A phenylalanine stood out from one strand of the target, a bacterial DUF1905 domain-containing protein, at the site facing a designed nanobody. All structures here were modeled, and the binding outcomes were predicted from them, not measured.

Target sequence: VLKMPQVVCSVGEIFPGMHCLWVPDETVNSFGKQKRVIATAAKLQWHCAFNKSKTHGYYIYLNKEKFKELNLKNGSKIKIDFKADTTDLQ

Starting binder: QVKLEESGGGLVQAGGSLRLSCAASGSISGIATMGWFRQAPGKEREFVADIAIETGYTYYADSVKGRFTIYRDNYKNTVYLQMNSLKPEDTAVYYCNAQDPSYGIDYWGQGTQVTVSS

Computed backbone of the complex, before any changes:
Amino acid sequence: VLKMPQVVCSVGEIFPGMHCLWVPDETVNSFGKQKRVIATAAKLQWHCAFNKSKTHGYYIYLNKEKFKELNLKNGSKIKIDFKADTTDLQ
Amino acid sequence: QVKLEESGGGLVQAGGSLRLSCAASGSISGIATMGWFRQAPGKEREFVADIAIETGYTYYADSVKGRFTIYRDNYKNTVYLQMNSLKPEDTAVYYCNAQDPSYGIDYWGQGTQVTVSS
Repeated sequence: VLKMPQVVCSVGEIFPGMHCLWVPDETVNSFGKQKRVIATAAKLQWHCAFNKSKTHGYYIYLNKEKFKELNLKNGSKIKIDFKADTTDLQ
Repeated sequence: QVKLEESGGGLVQAGGSLRLSCAASGSISGIATMGWFRQAPGKEREFVADIAIETGYTYYADSVKGRFTIYRDNYKNTVYLQMNSLKPEDTAVYYCNAQDPSYGIDYWGQGTQVTVSS
């Protein structure tokens, strides 16, 4: 069973104003078909999902609130712990 | 649940134009991007164009830049693909795609055939 170390993700944008974390392919692949994850960075934890960019790699979308809350800058790097989110969306 | 309804495909001569439409309905508030892919016979589905619903920013495959334009309606539930200067190699089934990236969900339409005769 996977004991995943923290993953270094680059902060970027899918489109101008649509913030994201770029996730290494190997990290996403280690989750198989599981797209929904729980991300942890420092003291913050949130539900999110792996997405495949139409022309680039995999990413986690960050809405404006989460981007501000994490105090991120485009081009910087952040360490994230990912675990599978097996809760149902009801 | 999101439903995508495509229209506008058809037969056109090389150099001509067509406009494709894709209307999204249902629980669409989470949709962040909509776009178009295409699949020619014997080939893999390939990206054509994408638009960010809230801002209107667009992105295009190199093969269609300058000829195709994607845009959205004022209510942000329908996207269009204006295809100008069509070539026989543009012949394909065109699929609408919508993404809800908070949940990692992709929605697909059933496709509309575009055939460009030489």

Numbering ran sequentially along each chain, with no antibody scheme. At the start, the binder's CDR1 and CDR2 gathered around target Phe15, several side chains converged on target Lys54, and CDR3 reached target Asn51, Tyr61 and Leu89. Each mutant was made from, and compared with, the best binder so far, called the reference.

## Mutant 1: A32L/D106L

Introducing A32L/D106L into the binder sharply lowered its predicted affinity. Ala32 in CDR1 had only grazed target Met18, as Asp106 in CDR3 had grazed target Lys35. The mutant could not be placed reliably, and such faint contacts did not explain the loss. The start remained the reference.

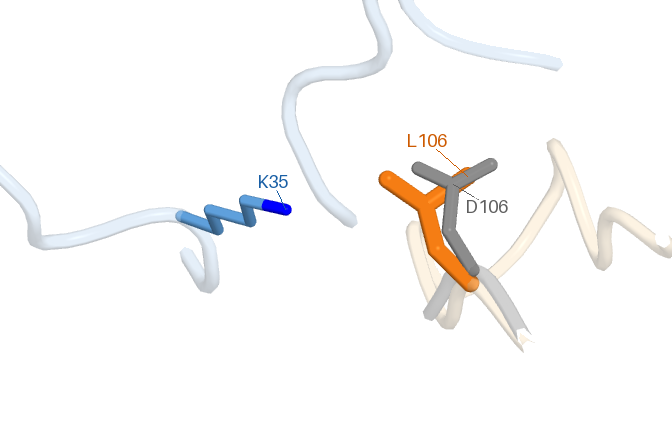
D106L on the earlier pose near target Lys35, with the old side chain gray, the new one orange and target residues blue. These views use one predicted model apiece and draw its polar contacts as dashes; the text counts only contacts that most of the models share.

## Mutant 2: A52P/T55G

Introduced into the binder, A52P/T55G gave a badly compromised predicted affinity and was dropped. In CDR2, Ala52 had rested on target Phe15 and Thr55 had brushed target Pro16. No convincing complex emerged. Proline restricts a backbone and glycine frees it, so either might have reshaped the loop.

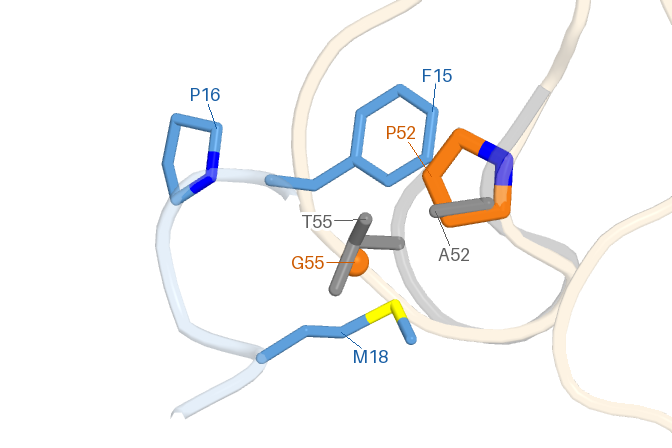
A52P/T55G on the earlier pose, with target Phe15, Pro16 and Met18.

## Mutant 3: D50E/P101S

When we introduced D50E/P101S, we saw far looser modeled binding. Binder Asp50 had touched target Phe15 and formed a salt bridge with target Lys54. Binder Pro101 had lain against target Tyr61, its backbone hydrogen-bonded to target Asn51. With both sites altered and no dependable pose, the cause stayed unresolved, and neither edit was kept.

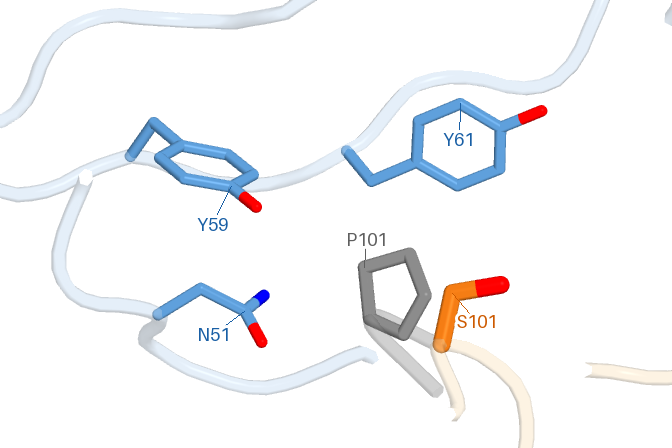
P101S on the earlier pose, with target Asn51, Tyr59 and Tyr61.

## Mutant 4: A52R

Grafting A52R onto the reference greatly loosened its predicted grip, so the edit was discarded. The binder's small alanine had fitted against target Phe15, whereas the mutant found no clear binding mode. A long, positively charged arginine probably could not be accommodated there.

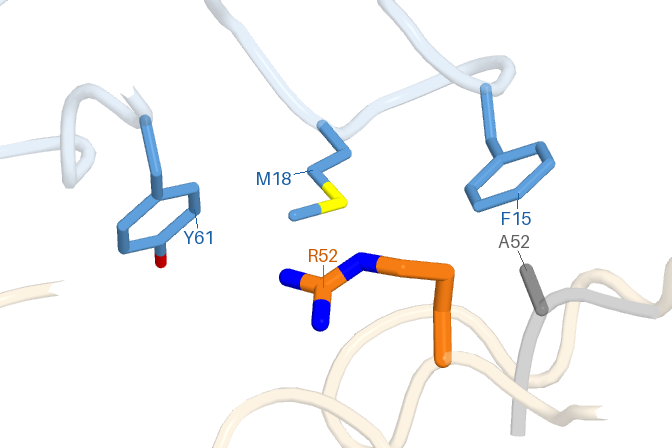
A52R with target Phe15, Met18 and Tyr61.

## Mutant 5: T33I/Q99E

With T33I/Q99E in place, the binder was predicted to bind far more tightly, and it became the reference. In CDR1, Ile33 kept threonine's contacts with target Phe15 and Met18 but gave up its hydrogen bond to target Lys54. In CDR3, Glu99 formed a salt bridge with that lysine, where glutamine had simply leaned on it.

A more hydrophobic side chain on the nonpolar patch, the new charge pair, or both could account for the gain. It came even though binder Asn97 lost its hydrogen bond to target Lys54, binder Asp50 its packing on that lysine, and binder Phe47 its contact with target Thr55.

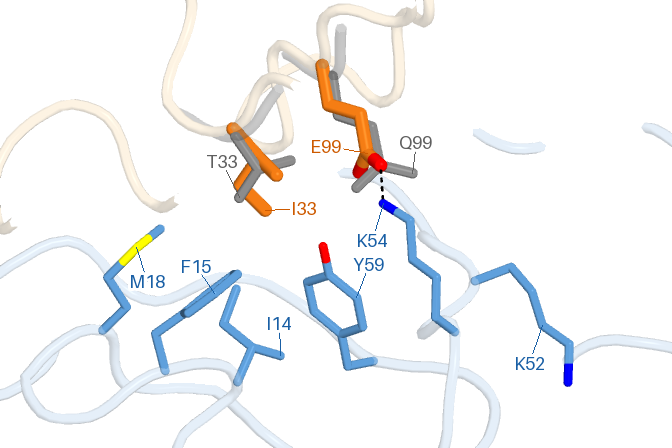
T33I/Q99E with target Ile14, Phe15, Met18, Lys52, Lys54 and Tyr59.

## Mutant 6: A32F/A52P

A32F/A52P was predicted to disfavor complex formation strongly and was set aside. Binder Phe32 found no stable partner, where alanine had skimmed target Met18. Binder Pro52 kept the contact with target Phe15 and added Met18. These contacts did not explain the loss, though backbone strain or an ill-fitting ring might.

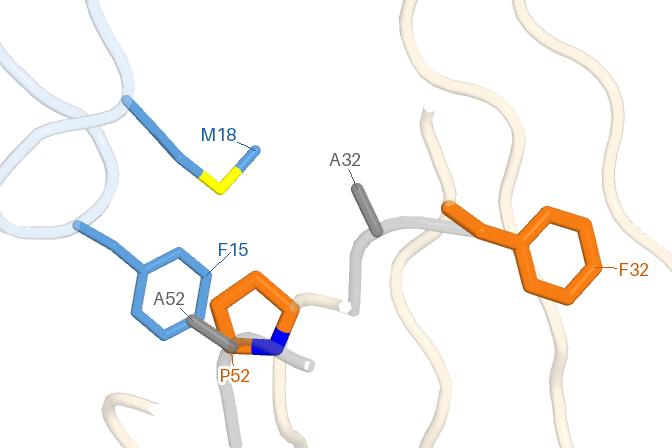
A32F/A52P with target Phe15 and Met18.

## Mutant 7: Y57R

Introducing Y57R into the binder lowered its computed affinity steeply. Tyr57 in CDR2 had sat against target Pro16, and the arginine mutant had no trustworthy pose. Aromatic rings pair well with proline, and a flexible, charged chain likely made a poor substitute. The tyrosine stayed.

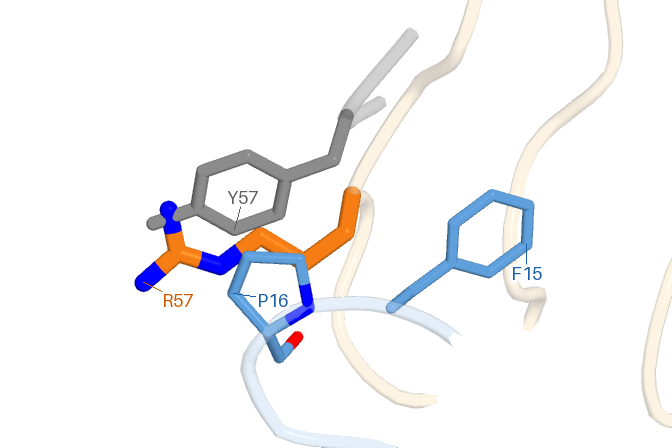
Y57R with target Phe15 and Pro16.

## Mutant 8: A52D

Introduced into the binder, A52D gave an improved predicted affinity and was carried forward. Binder Asp52 reached both Phe15 and Met18 of the target, whereas alanine had packed only against Phe15. No salt bridge appeared, so the benefit may have come from slightly greater reach. Proline had touched the same pair in mutant 6, however, so those contacts alone did not guarantee a gain.

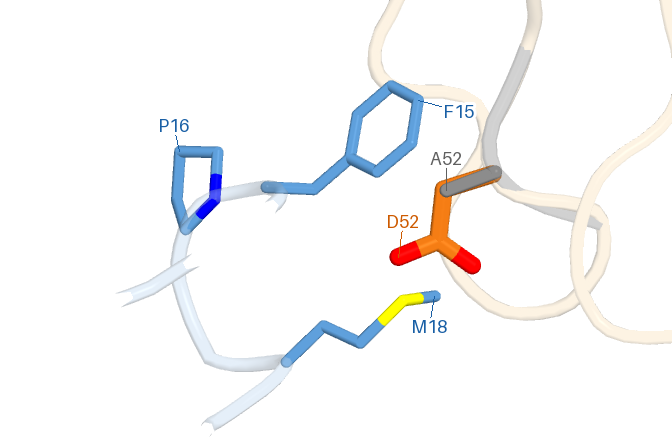
A52D with target Phe15, Pro16 and Met18.

## Mutant 9: Y57R

When we introduced Y57R into the Asp52 reference, we saw much looser predicted binding. Binder Tyr57 had by then covered both Phe15 and Pro16 of the target, and its replacement again left the pose uncertain. Rejection in two backgrounds suggested that arginine itself was unsuited to this spot.

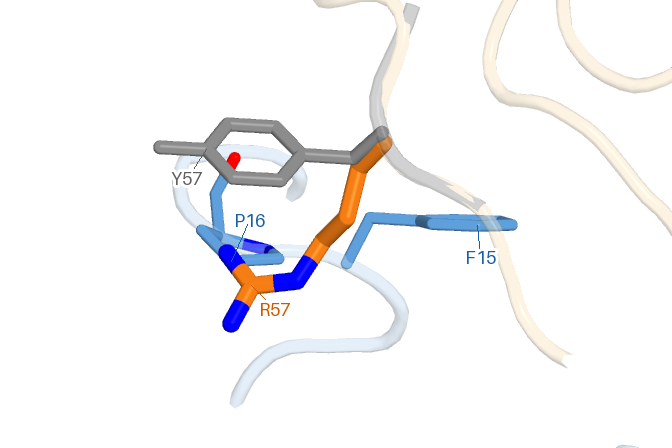
Y57R on the earlier pose, with target Phe15 and Pro16.

## Mutant 10: P101G

Grafting P101G onto the reference severely loosened its modeled grip, and the edit was dropped. No reliable complex remained. Glycine could in principle keep the backbone hydrogen bond to target Asn51, but it had no ring to lay on target Tyr61, and its flexibility probably unsettled CDR3.

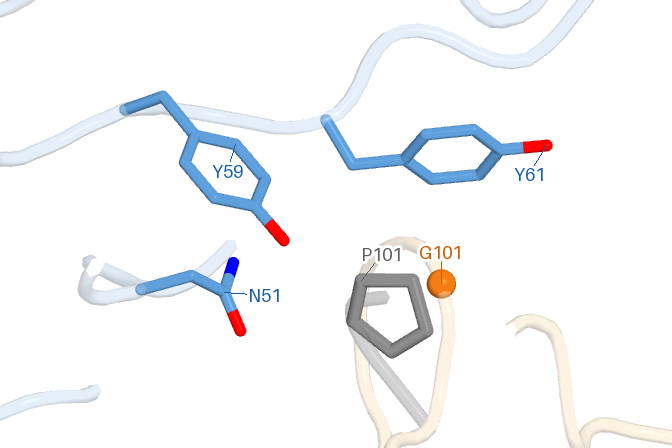
P101G on the earlier pose, with target Asn51, Tyr59 and Tyr61.

## Mutant 11: I33L/G104S

With I33L/G104S in place, the binder was predicted to bind far more loosely. Like isoleucine, binder Leu33 met target Phe15 and Met18. Binder Ser104 traded glycine's backbone hydrogen bond to target Lys35 for packing on that lysine and a hydrogen bond to the backbone of target Phe50. Binder Phe37 also lost touch with target Lys54. Altered branching or a shifted CDR3 could have been responsible, and the reference stood.

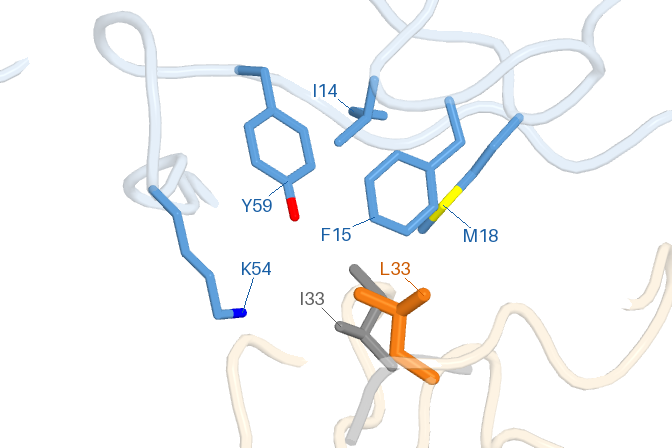
I33L with target Ile14, Phe15, Met18, Lys54 and Tyr59.

## Mutant 12: D52L/E99Y

D52L/E99Y strongly disfavored complex formation in the models and was not retained. The edits put a bulkier residue beside target Phe15 and Met18 and removed a salt bridge to target Lys54. Crowding at either site was plausible, but the pose was too uncertain to tell.

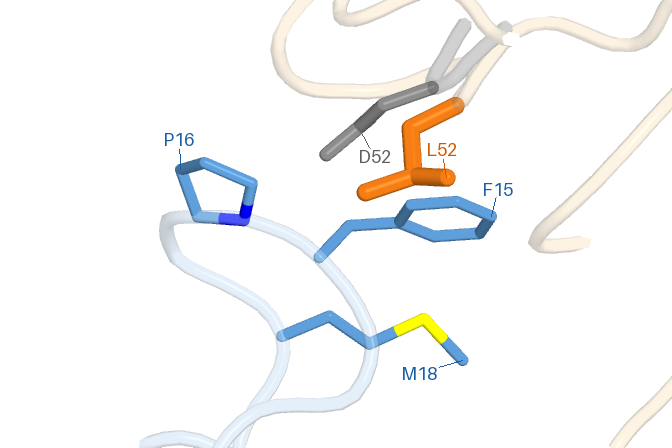
D52L with target Phe15, Pro16 and Met18.

## Mutant 13: A32L/E99Q

Introducing A32L/E99Q into the binder raised its predicted affinity, making this the reference. Binder Leu32 settled against target Tyr61, where alanine had merely grazed target Met18. The restored Gln99 gave up the salt bridge to target Lys54 and only brushed target Tyr59. Around that lysine, binder Asp50 and binder Tyr59 gained packing while binder Phe37 lost it.

Leucine against an aromatic ring was a plausible source of the gain, although neither edit was isolated. The loss in mutant 1, which also carried A32L, may therefore have reflected D106L or the earlier background.

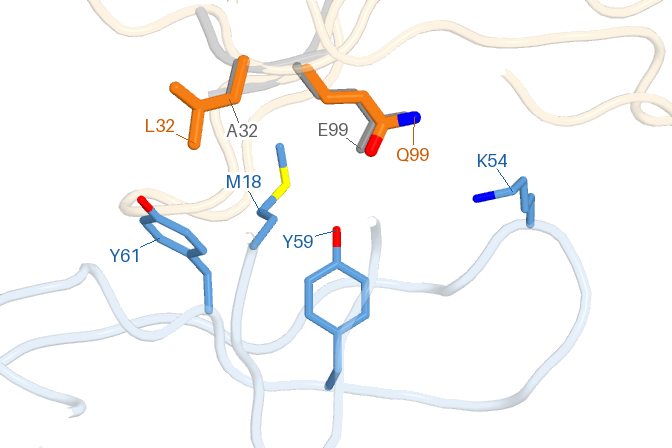
A32L/E99Q with target Met18, Lys54, Tyr59 and Tyr61.

## Mutant 14: Y57F/P101F

Introduced into the binder, Y57F/P101F gave a heavily compromised computed affinity and was discarded. One edit removed a hydroxyl from the ring on target Phe15 and Pro16, and the other replaced the compact proline beside target Tyr61. No credible pose was found. The proline change was chemically more drastic, but the hydroxyl might also have mattered.

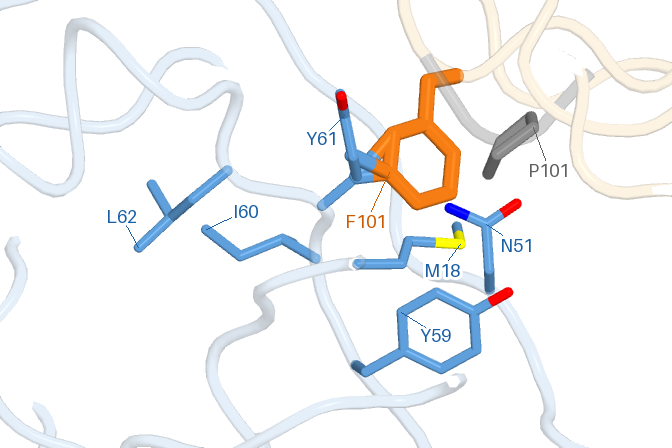
P101F with target residues including Met18, Asn51, Tyr59 and Tyr61.

## Mutant 15: D50P/S102D

When we introduced D50P/S102D, we saw far looser predicted binding. Binder Pro50 touched target Phe15 and Met18 but lacked aspartate's salt bridge to target Lys54. Binder Asp102 made a backbone-to-backbone hydrogen bond with target Ala49, which serine had only skimmed, and binder Tyr103 gained contact with target Arg36. These additions apparently could not offset the lost charge pair or a strained backbone. The reference was unchanged.

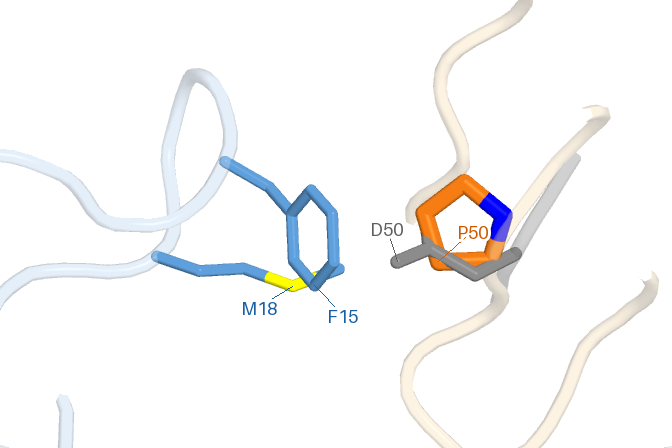
D50P with target Phe15 and Met18, the old binder laid onto the new pose.

## Mutant 16: L32T/S102A

Grafting L32T/S102A onto the reference greatly loosened its expected grip, so neither edit was kept. Binder Leu32 had pressed on target Tyr61, while binder Ser102 had lightly touched target Cys48, Ala49 and Tyr61. The mutant's placement was unclear. A shorter, polar threonine may have forfeited the leucine's contact, though S102A could have contributed.

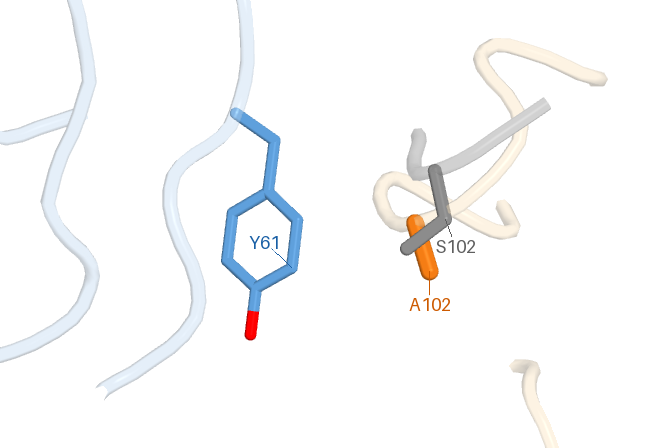
S102A on the earlier pose, with target Tyr61.

## Mutant 17: D50F

With D50F in place, the binder was predicted to bind much more loosely, and the edit was dropped. Binder Phe50 still lay against target Phe15 and Lys54, but the salt bridge was gone and binder Tyr59 lost contact with the lysine. This single edit suggested that packing could not replace the charge at this CDR2 position.

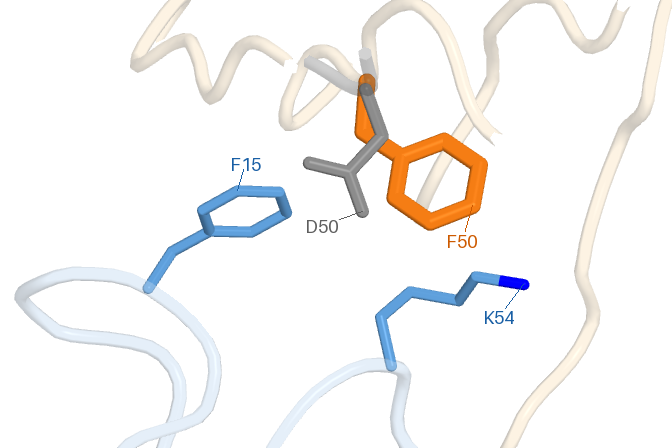
D50F with target Phe15 and Lys54.

## Final design

The best design was mutant 13, which differed from the start by A32L/T33I/A52D. It was predicted to bind far better than the starting nanobody, with a confidently modeled interface.

Final binder: QVKLEESGGGLVQAGGSLRLSCAASGSISGILIMGWFRQAPGKEREFVADIDIETGYTYYADSVKGRFTIYRDNYKNTVYLQMNSLKPEDTAVYYCNAQDPSYGIDYWGQGTQVTVSS

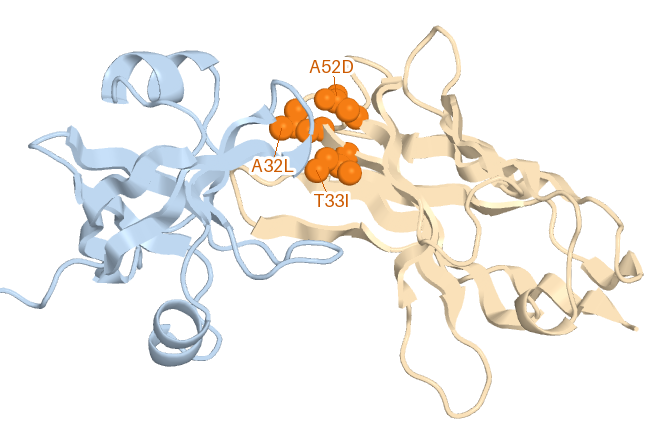
The final complex, with the target pale blue, the binder pale orange and side chains that differ from the start as orange spheres.

## What the predictions favored

Over target Phe15, Pro16 and Met18, the predictions favored a close-fitting cover of binder Ile33, a short Asp52 and an aromatic Tyr57. At target Lys54 they favored the negative charge of binder Asp50, flanked by binder Phe47 and Tyr59, while a second salt bridge from position 99 was dispensable in the final design. At target Tyr61 they favored a nonpolar Leu32 and a rigid Pro101 on the binder, with the proline's backbone bonded to target Asn51. Binder Tyr103, never varied, extended the interface to target Leu89.

The clearest binder changes to avoid were arginine at 52 or 57, glycine at 101 and phenylalanine at 50. Every other replacement of Asp50 or Pro101, and proline or leucine at 52, also went with much weaker predicted binding, though only in paired edits.